# Reading an Antibody Interface on an N-Acetyltransferase Domain

F120 is the residue to find first on this target: an aromatic side chain at the end of a helix, with lysines K119 and K123 close by in sequence. The target is an N-acetyltransferase domain-containing protein, and the site combines that helix (S115 to F120) with a second one carrying K85, E86, H89, V92, A93 and H96. Loops around K80 to G82 and D112 to K123 complete it. A binder here meets plenty of positive charge, a few acids and some greasy patches.

Target sequence: MKTYEFKHNIPTLEEYKYLCDSVGWSNYMNFEVAETSLKNSIHCITVKDNEQIIGMGRIVGDGSIYFYIQDIVVHPEYQKHGIGKEIMHRLVAYLHENAPDKAFVGLFASQDKESFYEKFDFKDYSPNMTGMFTVISK

The binder is an antibody Fv, with a heavy chain variable domain (VH) and a light chain variable domain (VL). Residues are numbered sequentially along each chain.

Starting design, VH then VL: VH: EVQLQESGPSLVKPSQTLSLTCSVTGDLSYYGLWNWIRKFPGNKLEYMGYITRGGITGYNPSLESRISITRDTSKNQYYLQLNSVTTEDTATYFCARWDFEDNNLYWGQGTTLTVSS VL: QAVVTQESALTTSPGETVTLTCRSSTGDVADEYDVNWVQEKPDHLFTGLIGGTSKRVPGVPARFSGSLIGDKAALTITGAQTEDEAIYFCALEDDDPWVFGGGTKLTVL

In silico complex, binder last:
Amino acid sequence: MKTYEFKHNIPTLEEYKYLCDSVGWSNYMNFEVAETSLKNSIHCITVKDNEQIIGMGRIVGDGSIYFYIQDIVVHPEYQKHGIGKEIMHRLVAYLHENAPDKAFVGLFASQDKESFYEKFDFKDYSPNMTGMFTVISK
Amino acid sequence: EVQLQESGPSLVKPSQTLSLTCSVTGDLSYYGLWNWIRKFPGNKLEYMGYITRGGITGYNPSLESRISITRDTSKNQYYLQLNSVTTEDTATYFCARWDFEDNNLYWGQGTTLTVSS
Amino acid sequence: QAVVTQESALTTSPGETVTLTCRSSTGDVADEYDVNWVQEKPDHLFTGLIGGTSKRVPGVPARFSGSLIGDKAALTITGAQTEDEAIYFCALEDDDPWVFGGGTKLTVL
Repeated sequence: MKTYEFKHNIPTLEEYKYLCDSVGWSNYMNFEVAETSLKNSIHCITVKDNEQIIGMGRIVGDGSIYFYIQDIVVHPEYQKHGIGKEIMHRLVAYLHENAPDKAFVGLFASQDKESFYEKFDFKDYSPNMTGMFTVISK
Repeated sequence: EVQLQESGPSLVKPSQTLSLTCSVTGDLSYYGLWNWIRKFPGNKLEYMGYITRGGITGYNPSLESRISITRDTSKNQYYLQLNSVTTEDTATYFCARWDFEDNNLYWGQGTTLTVSS
Repeated sequence: QAVVTQESALTTSPGETVTLTCRSSTGDVADEYDVNWVQEKPDHLFTGLIGGTSKRVPGVPARFSGSLIGDKAALTITGAQTEDEAIYFCALEDDDPWVFGGGTKLTVL
């Protein structure tokens, strides 16, 4: 039986790139600023199999009113072992212990993953409220 | 220690609505996933659905048109409603709490409900 | 919808290692599901054994382990004991509600 190590820390830039590559995110990420982004995390969980990073998840935001769950990623070879659920549980537990009353916590769910996040009390407010985003291009 | 106890009628007539209550006692985490599961004669298990502490529900598609799961957090009770029952709904009904820390369902004792004229 | 298949019955002896399996009709269990294992003893006594495919529930004896073997989930009892005689269900979880297998009756003689 394998036991994976969950830690309260940020990945190295190399580890972050490795995870992003494993799930096809690399073309969408600006790795030139990733080290600064990771250091600005409110909370971050990394998961390792021995010395190899296999997953992560984090919370970004102002630490008071607005929180955003981001970078929930598990390496494809380790998916469906409950790791994503455990990462999410630890992030939500952190928020319940440390976020102020009425803190807003948001996320974007991949297609067909809405029910996964709903089990953690994240609600789709469409059509009364619609999530919108843009990507800055320079 | 968390304890779950199902309660409700043991007999319901066809076409009526069955209604069951899950009463929960003990030390509870600040969130959880509260489930209803039934066991048919012949030992087949069917997952029926869940409700979160915040009231978000998810239902087995086979039951979606007939099922309603609700809760009253002030009483620490969770409710199952199943409309338009038939004799095929005769089963032992369990509430169960999913614990995210333990990755486990903690089952109640079950309550047997017969649908008969 | 997935059909979850388990052995209907298995027989073992005290001290032996026995493996129960769980397969999905819709695909490879490793790729599709979190797997939970539950033991049922008489009078509707359900006890969780394994969650998240391989995590042993607190208080469950170490002889129980969960794993993936090929395209199936497996529950292995290493050194079976007479009190392990029970019905064992697997439950497969994805983004939709759980699907239970038909259960395996384990006899320990």

Structures and binding effects here are all computed; they are plausible, but nothing has been measured. Each mutant is compared with the template, the best design so far.

## 1. VH L33→F and VL D94→S

VH L33, in CDR-H1, packs against target K119. VL D94, in CDR-L3, sits near K80 without a firm contact. What happens if the first becomes a larger aromatic and the second loses its charge?

The mutant scores level with the template, which stays unchanged. F33 still packs on K119, S94 only approaches K119, and VH Y31 adds a contact with F120. Probably leucine and phenylalanine both offer K119 a similar nonpolar surface.

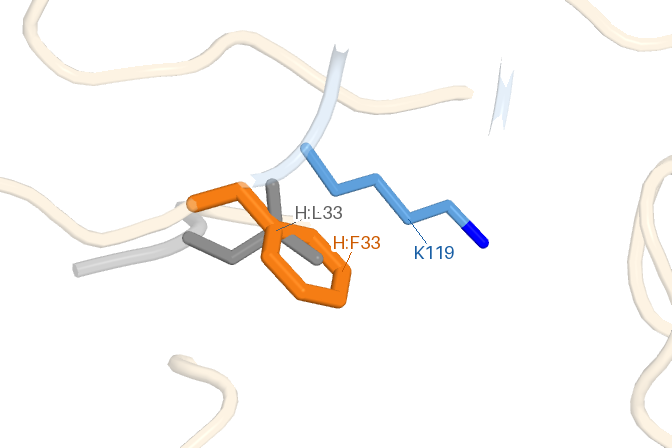
Close-up of VH L33→F beside target K119, with the old side chain in gray, the new one in orange and the target residue in blue. Dashes in these pictures mark polar contacts in a single prediction; a bond that most other predictions lack is treated as absent in the text.

## 2. VH F100→L and VL Y33→F

VH F100, in CDR-H3, packs on target H89 and F120. VL Y33, in CDR-L1, lies close to K80 but holds no steady contact. Can an aliphatic side chain replace the ring at 100 while Y33 gives up its hydroxyl?

This mutant scores far below the template and is set aside. The model finds no reliable placement for it, so there are no new contacts to interpret. Losing the aromatic ring beside H89 and F120 is a likely contributor, but the two mutations are not separated.

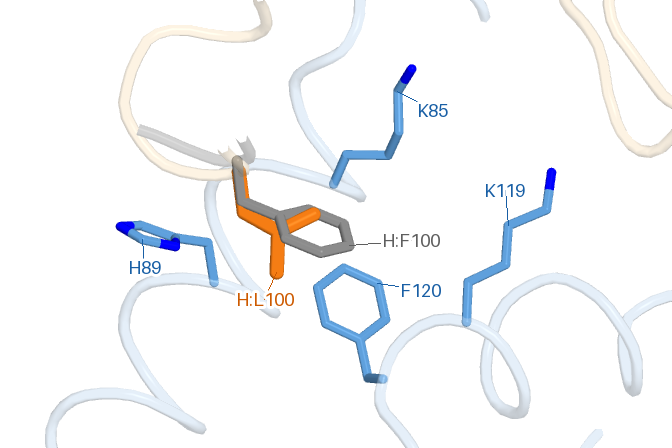
Close-up of VH F100→L with target K85, H89, K119 and F120.

## 3. VH E101→H

Next to F100 in CDR-H3, VH E101 comes near target H89 without a settled contact. Does it matter if this acid becomes a histidine?

The mutant, a single change, scores far below the template, which is kept. Again the model gives no trustworthy arrangement. One plausible reason is charge: histidine lacks glutamate's negative charge, which should suit a surface with K85 and H89 nearby.

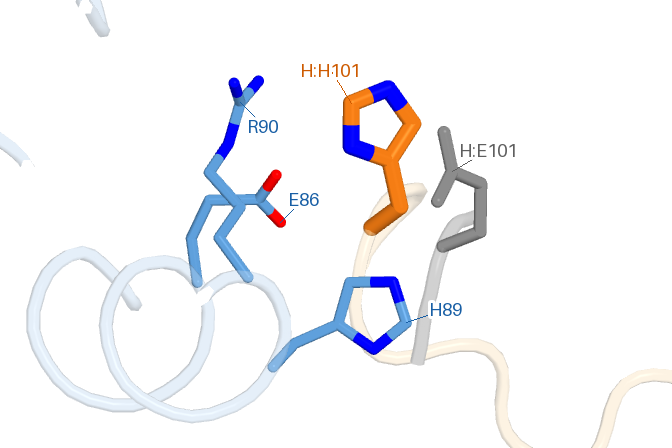
Close-up of VH E101→H with target E86, H89 and R90.

## 4. VH Y30→P and VH Y31→I

Two neighboring tyrosines in CDR-H1 face the H89 to H96 helix. Y30 packs on H96; Y31 hydrogen-bonds to H89 and packs on V92 and H96. What if both rings go, leaving a proline and an isoleucine?

Far above the template is where this mutant scores, and both mutations are carried forward. P30 still packs on H96. I31 gives up the hydrogen bond but packs on H89, V92, A93 and H96. Isoleucine probably suits the nonpolar V92 and A93 well, though the pair was tested together and neither mutation can claim the gain.

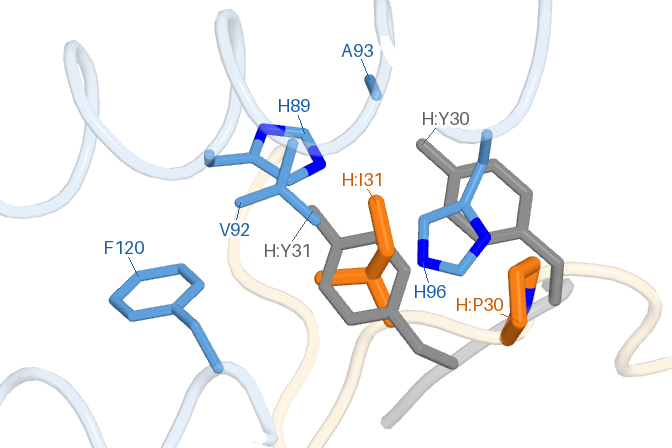
Close-up of VH Y30→P and Y31→I with target H89, V92, A93, H96 and F120.

## 5. VL D34→E

VL D34, in CDR-L1, forms a salt bridge with target K85. Is there anything to gain from keeping the charge but lengthening the side chain?

The mutant scores above the template, and E34 is carried forward. It keeps the salt bridge, packs on K80 and hydrogen-bonds to the backbone of G82. Elsewhere, VL K55 gains a salt bridge with target E86. The longer acid likely reaches more of the surface, and since this is the only mutation, the improvement belongs to it.

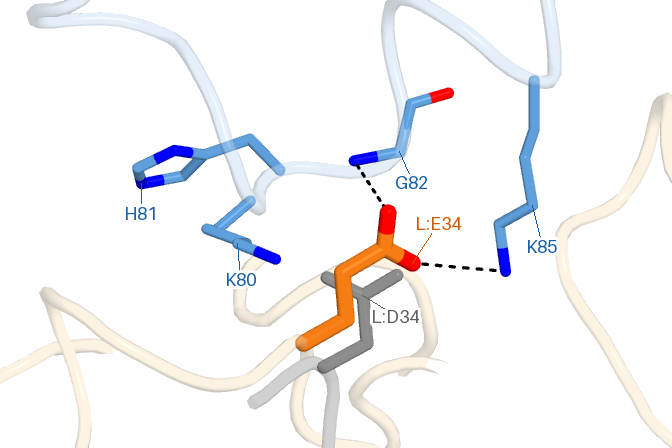
Close-up of VL D34→E with target K80, H81, G82 and K85.

## 6. VH P30→V and VH G54→L

P30 packs on target H96, while G54, in CDR-H2, uses its own backbone to hydrogen-bond to D121. Would a valine and a leucine serve as well?

The answer is a score far below the template, which stays in place. L54 keeps the backbone hydrogen bond and also packs on D121, but V30 has no steady contact with the target. The lost packing on H96 may contribute; the share of each mutation is unknown.

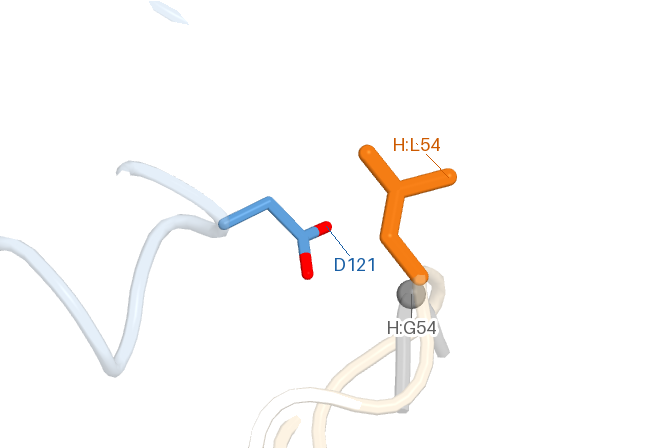
Close-up of VH G54→L with target D121.

## 7. VH T52→N

T52, in CDR-H2, packs on target K119 and hydrogen-bonds to D121. Could asparagine, another small polar residue, take over?

It scores far below the template, so T52 remains. N52 keeps the hydrogen bond to D121 and adds others to the backbone of E118 and K119, but no longer packs on K119. The contacts alone do not explain so large a drop.

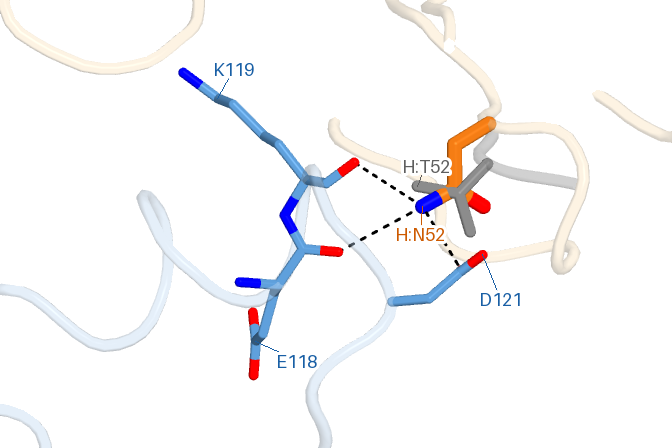
Close-up of VH T52→N with target E118, K119 and D121.

## 8. VH P30→L and VH L33→I

P30 still packs on target H96, and L33 on K119. What does a larger aliphatic do at 30, paired with a reshaped one at 33?

The mutant scores below the template, and neither mutation is kept. I33 holds K119, whereas L30 makes no steady contact. Losing H96 again looks like a possible cause, although the paired change at 33 leaves room for doubt.

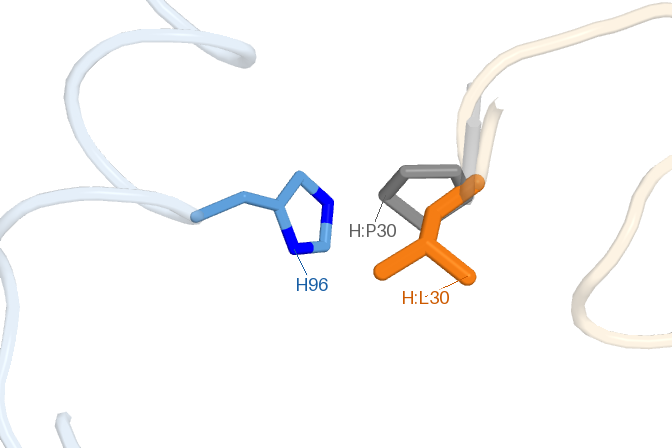
Close-up of VH P30→L with target H96.

## 9. VH G58→R and VH W98→F

G58, in CDR-H2, has no steady contact with the target. W98, in CDR-H3, is near K85 without gripping it. What if the first gains a long, charged side chain and the second a smaller ring?

With both mutations the score rises above the template, and both are carried forward. R58 now packs on S115, F98 packs on K85, and VH E101 packs on H89, while VL E93 loses a salt bridge with K119. Arginine's length probably lets it reach a surface that glycine cannot, but the credit remains shared.

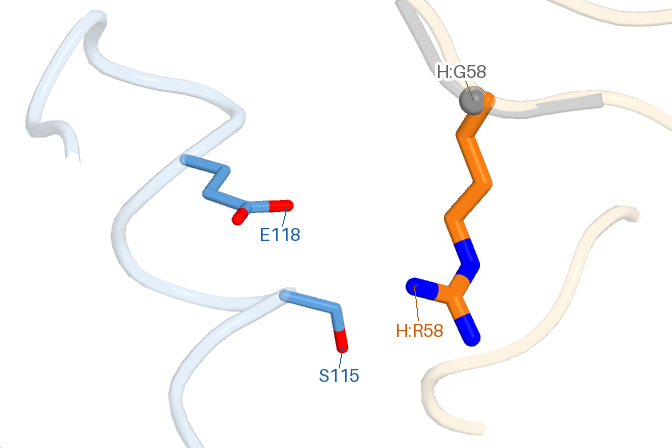
Close-up of VH G58→R with target S115 and E118.

## 10. VL D31→T and VL D96→S

D31, in CDR-L1, hovers near target K80; D96, in CDR-L3, has no steady contact. Does the design need these two acids?

The mutant scores about level with the template, which is retained. T31 and S96 behave much like the residues they replace. VL D95 loses its salt bridge with K113 and its backbone hydrogen bond to S115, while E93 gains a salt bridge with K119. That exchange may roughly balance.

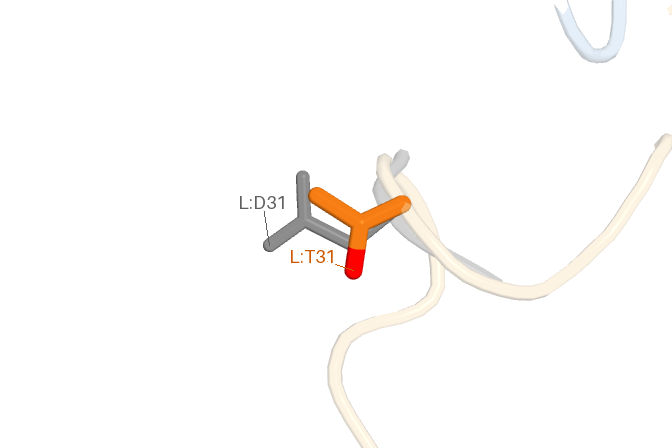
Close-up of VL D31→T, with no target residue near enough to be drawn.

## 11. VL A30→E and VL G52→Y

A30, in CDR-L1, lies near target K80, and G52, in CDR-L2, near K80, H81 and G82; neither makes a firm contact. Will an added acid and a large aromatic turn nearness into binding?

This one scores below the template and is dropped. Y52 does pack on H81, G82 and K85, but E30 finds no steady partner. VL T53 loses its hydrogen bond to the backbone of K80, and VL K55 its salt bridge with E86. The bulk at 52 may disturb these neighbors.

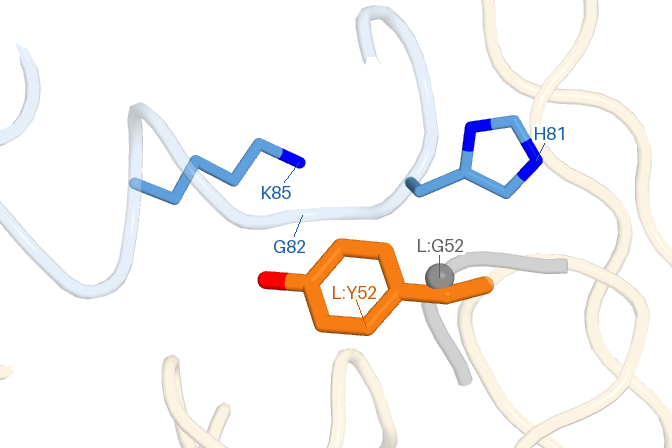
Close-up of VL G52→Y with target H81, G82 and K85.

## 12. VH L33→A and VH I56→M

L33 packs on target K119, and I56, in CDR-H2, on E118, D121 and K123. How much depends on the size and shape of these aliphatics?

The score falls below the template, which stands. A33 loses its steady contact, and M56 keeps E118 and K123 but not D121. New contacts from VH N103 to G82 and from VL E93 to K119 do not make up for it. Alanine is probably too small to cover K119, though I56→M may also contribute.

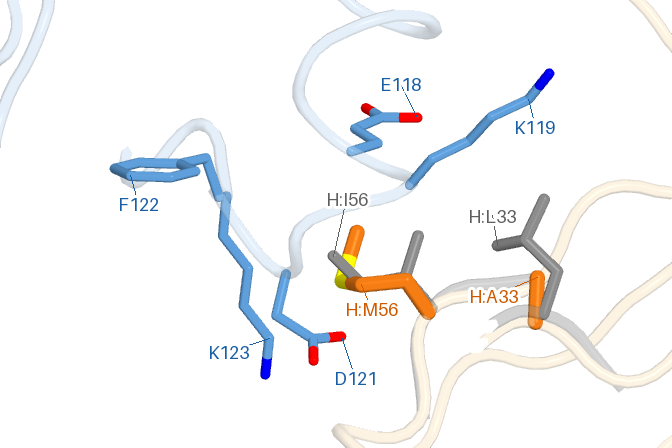
Close-up of VH L33→A and I56→M with target E118, K119, D121, F122 and K123.

## 13. VH I56→V and VL E34→D

I56 packs on target E118, D121 and K123. E34 packs on K80, hydrogen-bonds to the backbone of G82 and bridges to K85. Can both side chains be trimmed slightly?

Trimmed this way, the mutant scores below the template and is not adopted. V56 loses K123. D34, however, keeps its contacts and adds a hydrogen bond to the backbone of H81, while VL E93 gains a salt bridge with K119. The contacts therefore do not clearly account for the result.

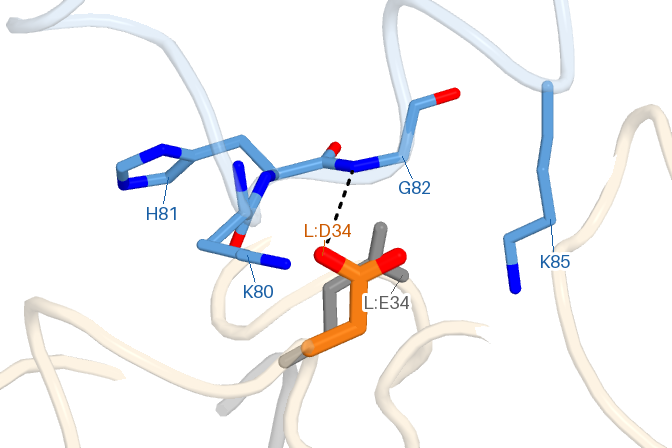
Close-up of VL E34→D with target K80, H81, G82 and K85.

## 14. VH Y50→P and VL G52→F

Y50, in CDR-H2, packs on target K119, and G52 lies near K80, H81 and G82. What follows when the tyrosine becomes proline and the glycine a phenylalanine?

The mutant scores far below the template, which is unchanged. F52 packs on H81, G82 and K85, but P50 has no steady contact. VH F100 loses K85, VH E101 loses H89, and VL T53 loses the backbone of K80. Losing tyrosine's broad surface over K119 may be part of the reason, but the mutations are not separated.

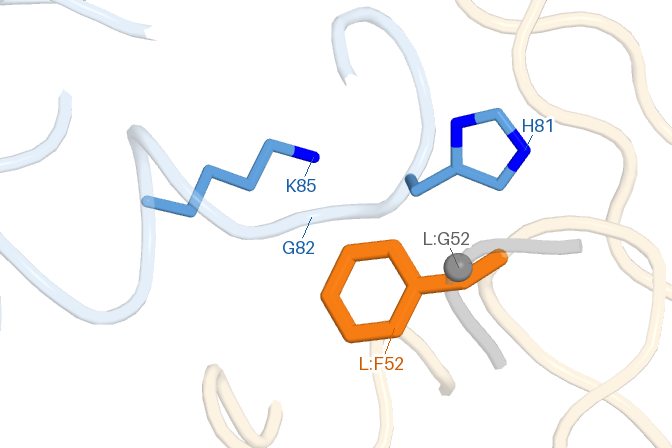
Close-up of VL G52→F with target H81, G82 and K85.

## 15. VH T52→Y

T52 packs on target K119 and hydrogen-bonds to D121. Is there room for a large aromatic in its place?

Tyrosine scores far below the template, and T52 stays. The model offers no dependable placement, so no new contacts can be read. The side chain is probably too bulky here.

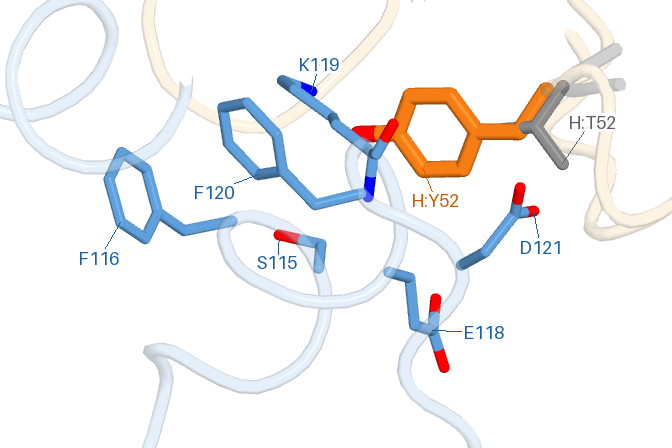
Close-up of VH T52→Y, laid onto the earlier design's placement, with target S115, F116, E118, K119, F120 and D121.

## The final design

The overall best is the template set by the ninth mutant. It carries VH Y30→P, Y31→I, G58→R and W98→F, plus VL D34→E, and scores far above the starting design.

Final design, VH then VL: VH: EVQLQESGPSLVKPSQTLSLTCSVTGDLSPIGLWNWIRKFPGNKLEYMGYITRGGITRYNPSLESRISITRDTSKNQYYLQLNSVTTEDTATYFCARFDFEDNNLYWGQGTTLTVSS VL: QAVVTQESALTTSPGETVTLTCRSSTGDVADEYEVNWVQEKPDHLFTGLIGGTSKRVPGVPARFSGSLIGDKAALTITGAQTEDEAIYFCALEDDDPWVFGGGTKLTVL

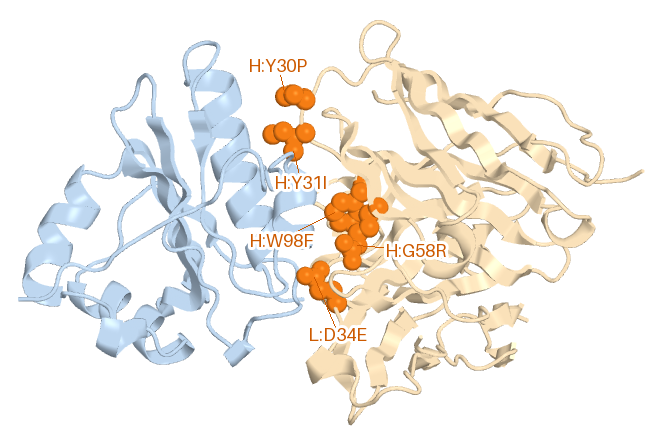
The whole final complex, with the target in pale blue, the binder in pale orange and the side chains that differ from the start as orange spheres.

## What this target wants from a binder

The predictions favor a compact, nonpolar CDR-H1 against the H89 to H96 helix: proline at VH 30 and isoleucine at VH 31, a pair tested only together. Valine and leucine at 30 both lose H96 in lower-scoring mutants, each with a second mutation present. At VH 33, K119 accepts leucine or phenylalanine, while isoleucine and alanine appear only in lower-scoring pairs.

In CDR-H2, T52 has the clearest case, since asparagine and tyrosine each fail alone in the predictions. Keeping Y50, G54 and I56 is also favored, with less certainty because their replacements came in pairs. R58 is a promising reach toward S115, though it arrived with F98.

In CDR-H3, an aromatic at VH 100 looks valuable for H89 and F120, and the acid at VH 101 is backed by a single mutation.

On the VL side, the lysines call for well-placed acids. Glutamate at 34 improves on aspartate when tested alone, and E93 and D95 form salt bridges in the final model, though neither was mutated. Acids without firm contacts, such as D31 and D96, seem replaceable. Large aromatics at VL 52 are best avoided: they add contacts of their own, yet both mutants carrying them lose T53's hold on K80 and score lower, with a second mutation present each time.